# Fitting a nanobody to MraZ

MraZ is a bacterial transcriptional regulator, and this version comes from the candidate phyla. Its binding site here is formed mostly by helices, with a few strand and loop residues, and mixes hydrophobic side chains with polar and charged ones.

Target sequence: MLIGEYTGKVGEKKRVSLPSKFREELGDEIILTRGYEDALIVVNKKLWESIASEVMNGSFIDKNIRDTSRFLVGGAKEIELDTQGRFVIPQALFEHADLDDEVVFIGLVNWIEIWDKKKWEERLEYLKENSDKIASEISKMNKQVNG

Starting nanobody: EVQLVESGGGLVQPGGSLRLSCAASGFPIEFVPLSWVRQAPGKGLEWIGRIETTGSTYYNPSLKSLVTISRDNSKNTLYLQMNSLRAEDTATYYCARGSIIAALMGGPDAYALAYWGQGTTVTVSS

Computed backbone of the complex, before any changes:
Amino acid sequence: MLIGEYTGKVGEKKRVSLPSKFREELGDEIILTRGYEDALIVVNKKLWESIASEVMNGSFIDKNIRDTSRFLVGGAKEIELDTQGRFVIPQALFEHADLDDEVVFIGLVNWIEIWDKKKWEERLEYLKENSDKIASEISKMNKQVNG
Amino acid sequence: EVQLVESGGGLVQPGGSLRLSCAASGFPIEFVPLSWVRQAPGKGLEWIGRIETTGSTYYNPSLKSLVTISRDNSKNTLYLQMNSLRAEDTATYYCARGSIIAALMGGPDAYALAYWGQGTTVTVSS
């Protein structure tokens, strides 16, 4: 189970260290791609294959399917960890998430997000200010999963 | 391709028990929330419950004491245990899942049920 927040520094050539707890849980085949809300996502191969399969089951005539493919699949890269658990963030992904000198790794059970640290702090402030509204929406969703 | 195939339905006496299975293929079941839904003859859909990716379960409050949802990730199979069955539990029972991509996007569509099985019919009759 991928959980917790871990701060990291961006090194030379846009290297970052994958937190050791996340490295242990993700295994050897790790995909980095664009996430929503100006973040990156890190997934293992099994989850990636499910994402890719869901895209492939859509009609490529449908513009939304093509745009989803461009967003998630077109930016995807299998990352290679060095012996110290570090990887390079490609320039296009670095720019997508507007990364600077510090990042935050956030475990979301089955995947990881990578955020610019300052942007994450702003997002966390929003979450704290809106916690009651967010909890109310989750309660509504749990009552309304009736197909 | 994503497929969900329900089985284990049939005729059962009032007060009896039954376990339904939902065999999933095309995705590992641990990566998405999975739901059980039923439809009695001539009625609308009624949500039974959901198992989250964490294994946490949520139930329709009116059914909570009668049902248990579980899964076996090694068999890629979802289960619904039903106890103390009554005539009003006669229905077609479906398993369903949401979209992985919608879950990544967030918002209310993350729990929308996009993929459904064919259903298995349970008849509670003396």

Residues are numbered sequentially along each chain, without an antibody numbering scheme. All structures and binding effects here are computed predictions that only experiments could confirm.

The starting nanobody uses all three binding loops. CDR1 meets the target's Lys46 and Leu47, CDR2 lies by its Val109, and CDR3 reaches its Glu54 and a hydrophobic patch around Ile51. Each design adds several nanobody mutations to the running best at once, so their individual effects can only be inferred.

## CDR3 and the hydrophobic patch

Q: What do Thr53→Ser, Tyr58→Asn and Leu104→Ile do to the starting nanobody?

A: They are predicted to improve binding, and this design becomes the running best. In CDR2, Ser53 hydrogen-bonds to the target's Asn110, which threonine only brushes, while Asn58 makes no lasting contact. In CDR3, Ile104 keeps leucine's packing against the target's Ile51 and Trp111 but loses Ile41. The new hydrogen bond may contribute to the gain.

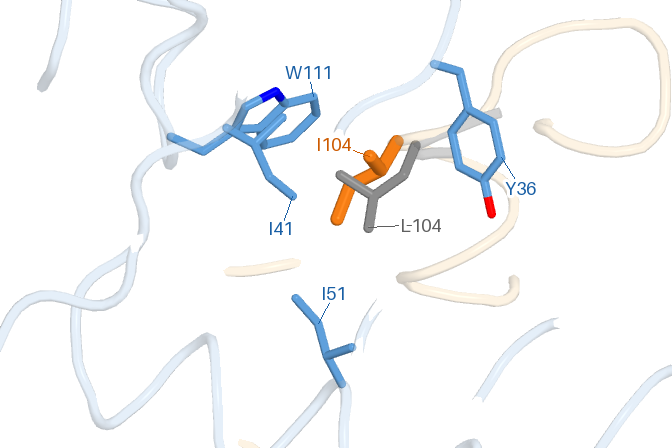
Leu104→Ile, with the old side chain in gray, the new one in orange, and the target's Tyr36, Ile41, Ile51 and Trp111 in blue. These views use one predicted model apiece and draw its polar contacts as dashes; the description keeps to bonds found in a majority of the models.

Q: How does CDR3 respond to Ala103→Ile, Asp109→Gly and Tyr111→Gly?

A: The combination is predicted to be harmless but no help, so the running best stands. Ile103 rests against the target's Trp111, which alanine hardly reaches. Gly111 gives up tyrosine's packing on the target's Met141 and a backbone hydrogen bond to Asn146, while position 109 stays out of contact. Gains and losses may cancel.

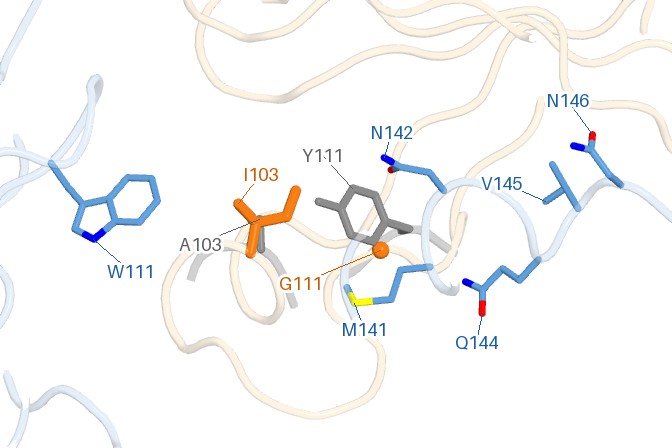
Tyr111→Gly and Ala103→Ile, with the target's Trp111, Met141, Val145 and Asn146.

Q: What about Pro28→Gly, Gly107→Leu and Ala112→Glu?

A: This set is predicted to be helpful, and all three mutations carry forward. Leu107 gives CDR3 a hydrophobic side chain against the target's Tyr36 and Thr68. In CDR1, Gly28 trades proline's packing on the target's Lys46 for a backbone hydrogen bond to Ser50, and the nanobody's Glu30 gains a salt bridge to Lys46. These gains apparently outweigh placing Glu112 near the target's like-charged Asp62 and losing the hydrogen bond from CDR2's Ser53.

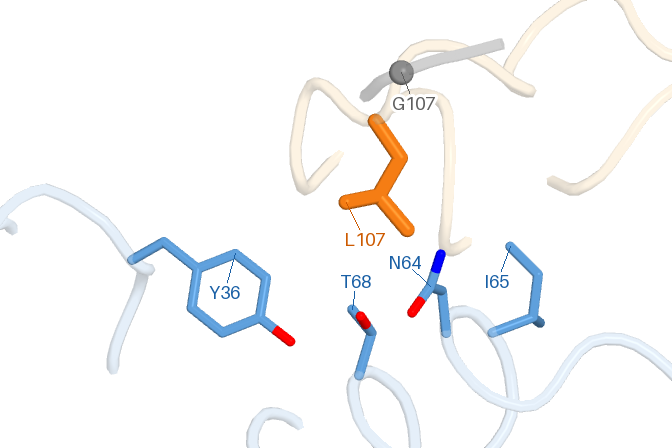
Gly107→Leu beside the target's Tyr36, Asn64, Ile65 and Thr68, with the old nanobody laid onto the new pose.

Q: What follows from Phe31→His, Ile100→Asp and Ile101→Lys?

A: They are predicted to impair binding severely. No reliable bound structure emerges, leaving only the old contacts as clues. In CDR3, Ile101 normally lies against the target's Ile51 and Leu72, and both isoleucines make backbone hydrogen bonds to its Glu54. Burying charges here is probably costly, and histidine may not reproduce Phe31's packing in CDR1.

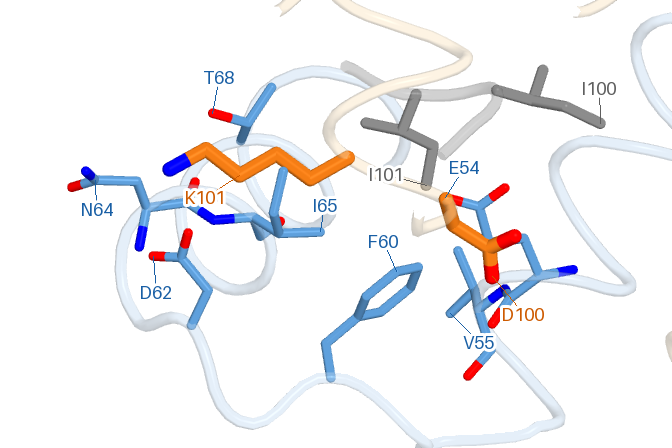
Ile101→Lys and Ile100→Asp laid onto the earlier pose, near the target's Glu54, Val55, Ile65 and Thr68.

## CDR1, CDR3 and the helix from Lys46 to Glu54

Q: How do Phe27→His, Ser99→Lys and Leu107→Val fare?

A: The trio is predicted to be very harmful. In CDR1, His27 loses phenylalanine's packing on the target's Ser50. Lys99 might seem a natural partner for the target's Glu54, but it merely lies against it, losing serine's hydrogen bond without forming a salt bridge. The shorter Val107 still reaches the target's Tyr36 but misses Thr68.

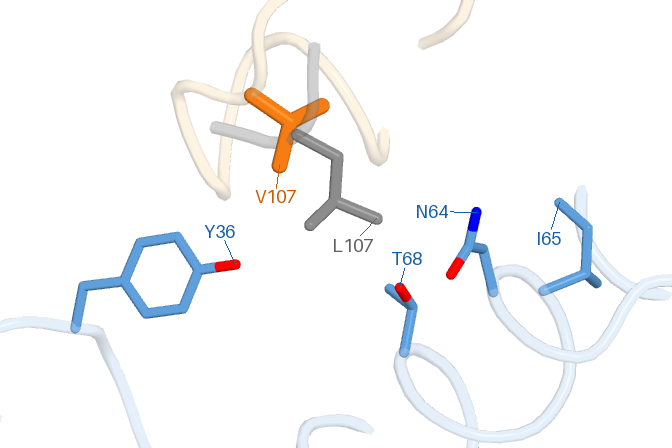
Leu107→Val, with the target's Tyr36, Asn64, Ile65 and Thr68.

Q: What is the effect of Phe27→Thr, Phe31→Gln and Ile101→Met?

A: Together they are predicted to impair binding greatly. Met101 keeps most of isoleucine's contacts, so the trouble may lie in CDR1, which loses two aromatic rings. Thr27 only grazes the target's Ser50, and Gln31 hydrogen-bonds to that serine but stops packing against Lys46 and Asn110. Backbone hydrogen bonds from the nanobody's Gly26 and Gly28 also disappear.

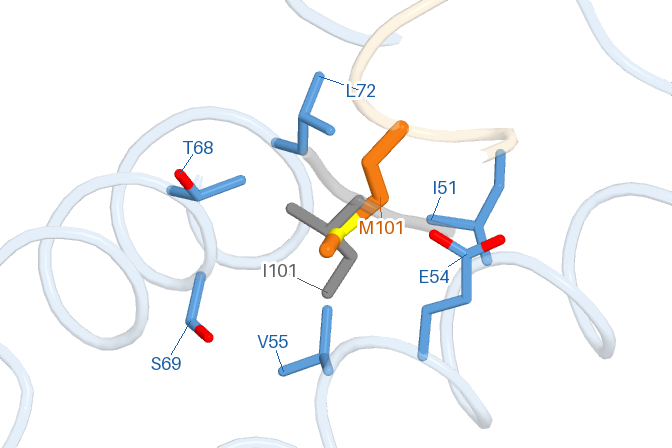
Ile101→Met among the target's Ile51, Glu54, Val55, Thr68, Ser69 and Leu72.

Q: Where do Phe31→Ala, Thr54→Val and Asp109→Glu lead?

A: They are predicted to be highly harmful, and the nanobody's placement becomes uncertain. Alanine is probably too small to replace Phe31 against the target's Lys46, Leu47 and Asn110. Val54 removes a CDR2 hydroxyl beside the target's Val109, and Glu109 retains a negative charge at a position previously near the target's Asp62.

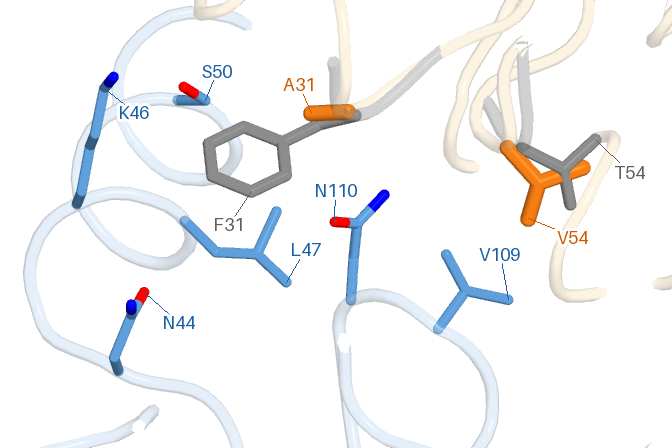
Phe31→Ala and Thr54→Val laid onto the earlier pose, with the target's Lys46, Leu47, Val109 and Asn110.

Q: And Phe31→Lys with Ala103→Trp and Ile104→Tyr?

A: This design is predicted to impair binding sharply, with no trustworthy structure to inspect. In the running best, Ile104 fits among the target's Ile41, Leu47, Ile51 and Trp111. Two large neighboring rings may overcrowd that patch, while lysine replaces CDR1's Phe31 with a positive charge near the target's Lys46.

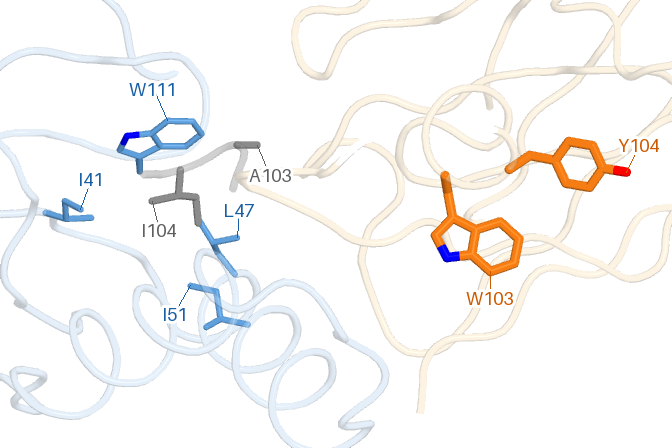
Ile104→Tyr and Ala103→Trp laid onto the earlier pose, by the target's Ile41, Leu47, Ile51 and Trp111.

Q: What happens with Phe27→Leu, Thr54→Leu and Ile104→Trp?

A: The mutations are predicted to be very harmful, and the model cannot place the nanobody with confidence. Like tyrosine, tryptophan may be too bulky for the space Ile104 fills. The other mutations alter side chains resting on the target's Ser50 and Val109, and could share the blame.

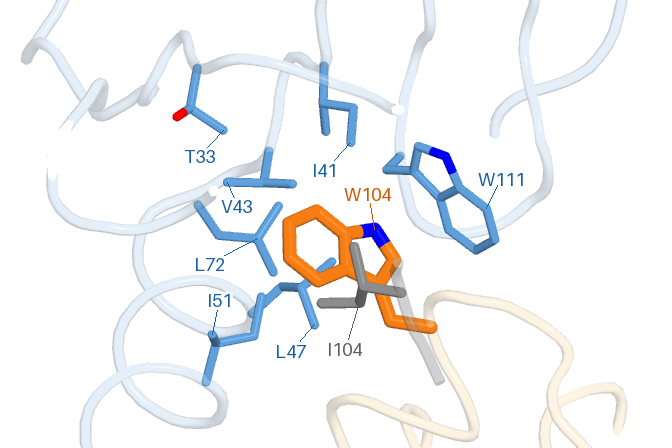
Ile104→Trp, with the target's Ile41, Leu47, Ile51, Leu72 and Trp111.

Q: How does the interface take Glu30→Trp, Ile100→Leu and Ile101→Val?

A: Binding is predicted to be strongly impaired. Trp30 lies against the target's Lys46 but cannot replace glutamate's salt bridge. Val101, just one carbon smaller than isoleucine, loses packing against the target's Ile51, Glu54 and Leu72. Leu100 picks up the target's Leu47 and Ile51, apparently too little to compensate.

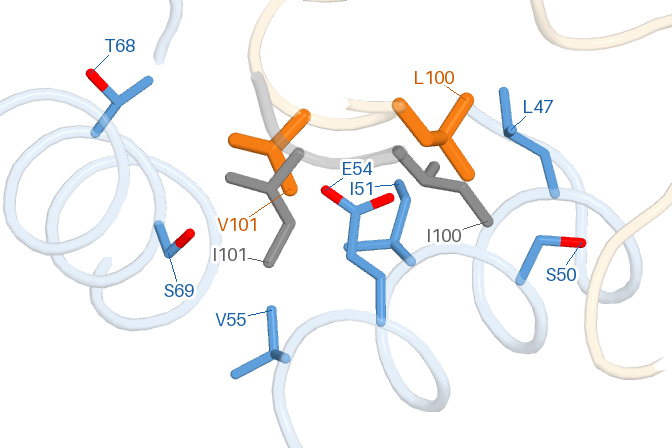
Ile101→Val and Ile100→Leu, with the target's Leu47, Ser50, Ile51, Glu54 and Thr68.

Q: What comes of Phe31→Leu, Ser99→Thr and Tyr115→Val?

A: They are predicted to do substantial harm, leaving no dependable bound structure. Leucine keeps position 31 hydrophobic but lacks a flat ring, and threonine adds a methyl group where Ser99 hydrogen-bonds to the target's Glu54. Val115 removes a CDR3 ring that rests on the target's Phe60. Shape may matter here as much as chemical class.

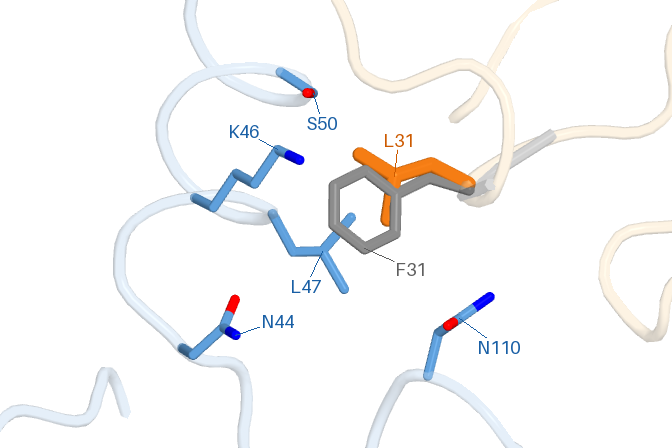
Phe31→Leu laid onto the earlier pose, beside the target's Lys46, Leu47, Ser50 and Asn110.

## CDR3 and the surface around Tyr36 and Thr68

Q: What do Gly28→Lys, Ala102→Leu, Met105→Trp and Tyr115→Ser bring?

A: These four are predicted to impair binding severely, and the new contacts are uncertain. Flexible Met105 normally fits against the target's Gly35, Tyr36, Thr68, Phe71 and Leu72, a surface that rigid tryptophan may follow less well. Lys28 could also disturb the CDR1 backbone where it bonds to the target's Ser50.

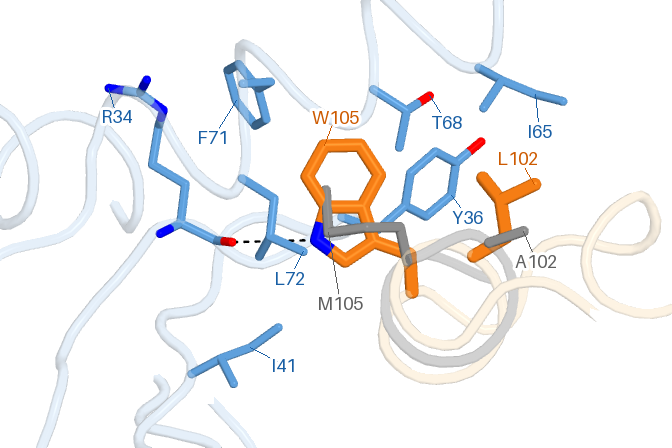
Met105→Trp and Ala102→Leu, with the target's Tyr36, Ile65, Thr68, Phe71 and Leu72.

Q: What if Met105→Trp comes with Phe27→Gln and Ile100→Leu instead?

A: This is predicted to be harmful too, though less so. Trp105 hydrogen-bonds to the backbone of the target's Arg34 and reaches Ile41 and Ile51, but abandons Thr68 and Phe71. Gln27 swaps packing on the target's Ser50 for a hydrogen bond, and Leu100 adds packing. The nanobody's Gly28, Glu30 and Thr54 all lose contacts, suggesting that local gains cost fit elsewhere.

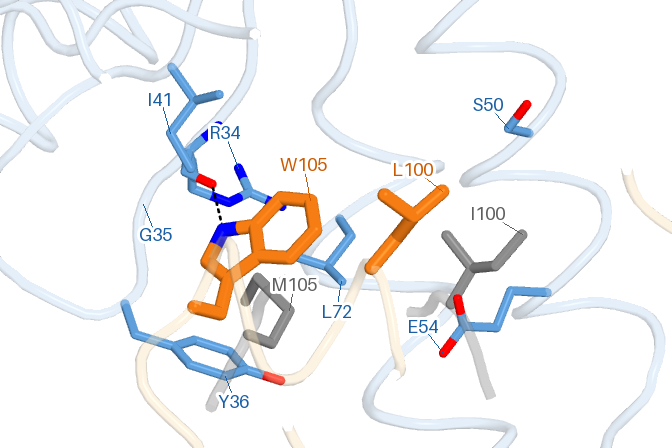
Met105→Trp and Ile100→Leu, with the target's Arg34, Tyr36, Ile41, Ser50 and Leu72.

Q: How do Phe31→Glu, Ile100→Asn, Ile101→Tyr and Leu107→Gly turn out?

A: They are predicted to be very harmful, and no convincing complex results. Gly107 has no side chain to lay against the target's Tyr36 and Thr68, while Tyr101 may crowd its Ile51 and Leu72. Positions 31 and 100 also turn polar, so much of the hydrophobic interface changes at once.

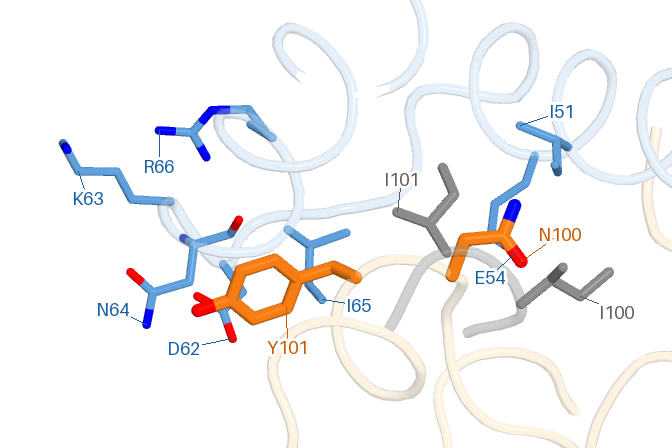
Ile101→Tyr and Ile100→Asn laid onto the earlier pose, near the target's Ile51, Glu54, Asp62 and Ile65.

## CDR2 and the edges of the interface

Q: What results from Leu34→Met, Asn58→Asp, Ala103→Val and Tyr111→Gly?

A: The set is predicted to improve binding and becomes the running best. The contacts do not explain why. Val103, like alanine, only brushes the target's Trp111. Positions 34 in CDR1, 58 in CDR2 and 111 in CDR3 have no lasting target contact before or after, Tyr111 having already lost its earlier ones.

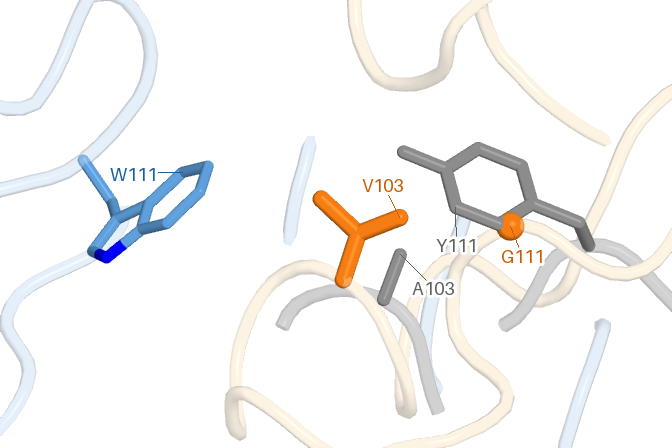
Tyr111→Gly and Ala103→Val, with the target's Trp111.

Q: How does this running best respond to Phe31→Gln, Thr54→Leu and Met105→Ser?

A: The mutations are predicted to impair binding greatly, and the bound arrangement is unresolved. Small, polar serine is unlikely to cover the target's Tyr36, Thr68 and Phe71 as Met105 does. The design also removes Phe31's ring and enlarges the residue beside the target's Val109.

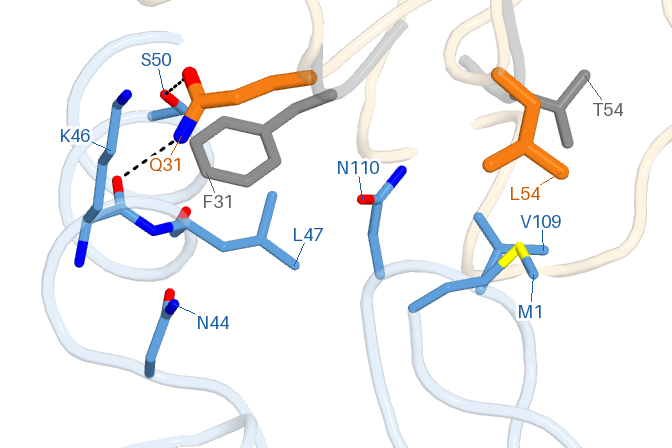
Phe31→Gln and Thr54→Leu, with the target's Met1, Lys46, Leu47, Val109 and Asn110.

Q: What about Pro33→Ala, Gly98→Pro and Glu112→Ala?

A: They are predicted to be helpful, and all join the running best. Ala33 in CDR1 and the restored Ala112 make no lasting contact, and Pro98 only grazes the target's Glu54. Elsewhere, the nanobody's Val2 and Phe31 gain backbone hydrogen bonds, its Thr54 reaches the target's Met1, and its Asp109 no longer sits near the target's Asp62. A shift in loop shape and less charge repulsion are plausible reasons.

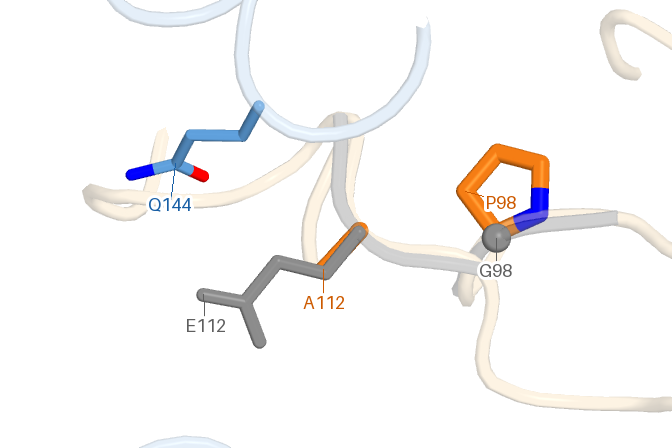
Glu112→Ala and Gly98→Pro, with the target's Gln144.

Q: What do Thr54→Val, Ser99→Leu and Leu107→Gly do?

A: They are predicted to be highly harmful. Val54 keeps threonine's packing on the target's Met1 and Val109, which points toward CDR3 as the cause. There, Leu99 cannot make serine's hydrogen bond to the target's Glu54, and Gly107 loses hold of the target's Tyr36, Ile65 and Thr68.

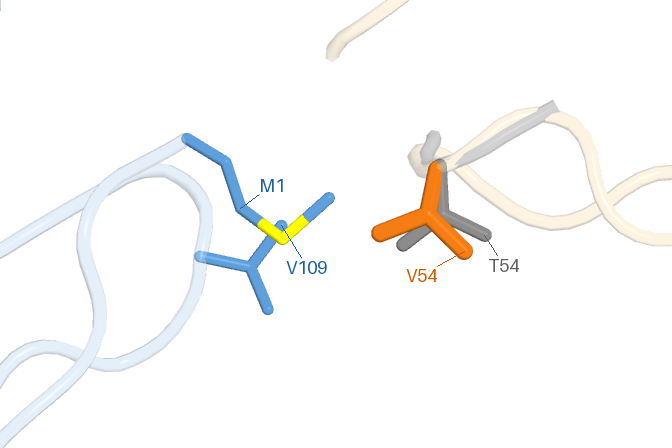
Thr54→Val beside the target's Met1 and Val109.

## The whole interface

The best design overall is the one completed by Pro33→Ala, Gly98→Pro and the return to Ala112. It also carries Pro28→Gly, Leu34→Met, Thr53→Ser, Tyr58→Asp, Ala103→Val, Leu104→Ile, Gly107→Leu and Tyr111→Gly. Together, these mutations are predicted to improve binding greatly over the start.

Final nanobody: EVQLVESGGGLVQPGGSLRLSCAASGFGIEFVAMSWVRQAPGKGLEWIGRIESTGSTDYNPSLKSLVTISRDNSKNTLYLQMNSLRAEDTATYYCARPSIIAVIMGLPDAGALAYWGQGTTVTVSS

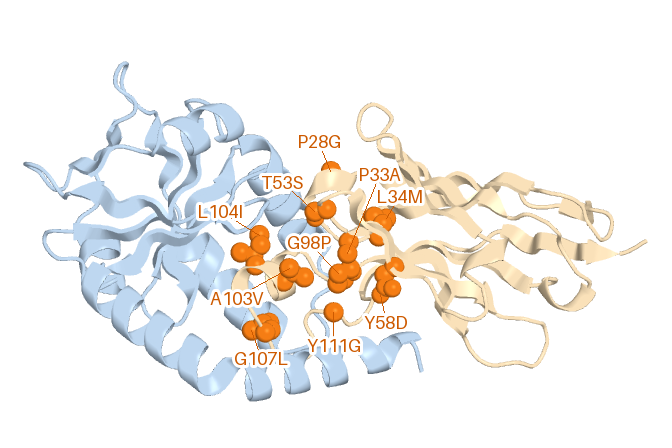
The final complex, with the target in pale blue, the nanobody in pale orange and side chains that differ from the start as orange spheres.

The predictions favor medium-sized hydrophobic side chains in CDR3. Ile101 meets the target's Ile51 and Leu72, Ile104 sits among its Ile41, Leu47, Ile51 and Trp111, and Met105 and Leu107 cover its Tyr36 and Thr68. They also favor polar partners for the target's Glu54: a salt bridge from Arg97, a hydrogen bond from the small Ser99, and backbone hydrogen bonds from Ile100 and Ile101.

In CDR1, the favored pattern is phenylalanine at 27 and 31, glycine at 28, and Glu30 opposite the target's Lys46. In CDR2, it is the small Ser53 and Thr54 beside the target's Asn110 and Val109.

Although no mutation is tested alone, the predictions argue against replacing Phe31 or Ser99, putting charges at 100 or 101, placing large rings at 101, 104 or 105, and shrinking 101, 105 or 107. They leave more room for change at positions with little direct contact, such as 33, 34, 58, 98 and 112.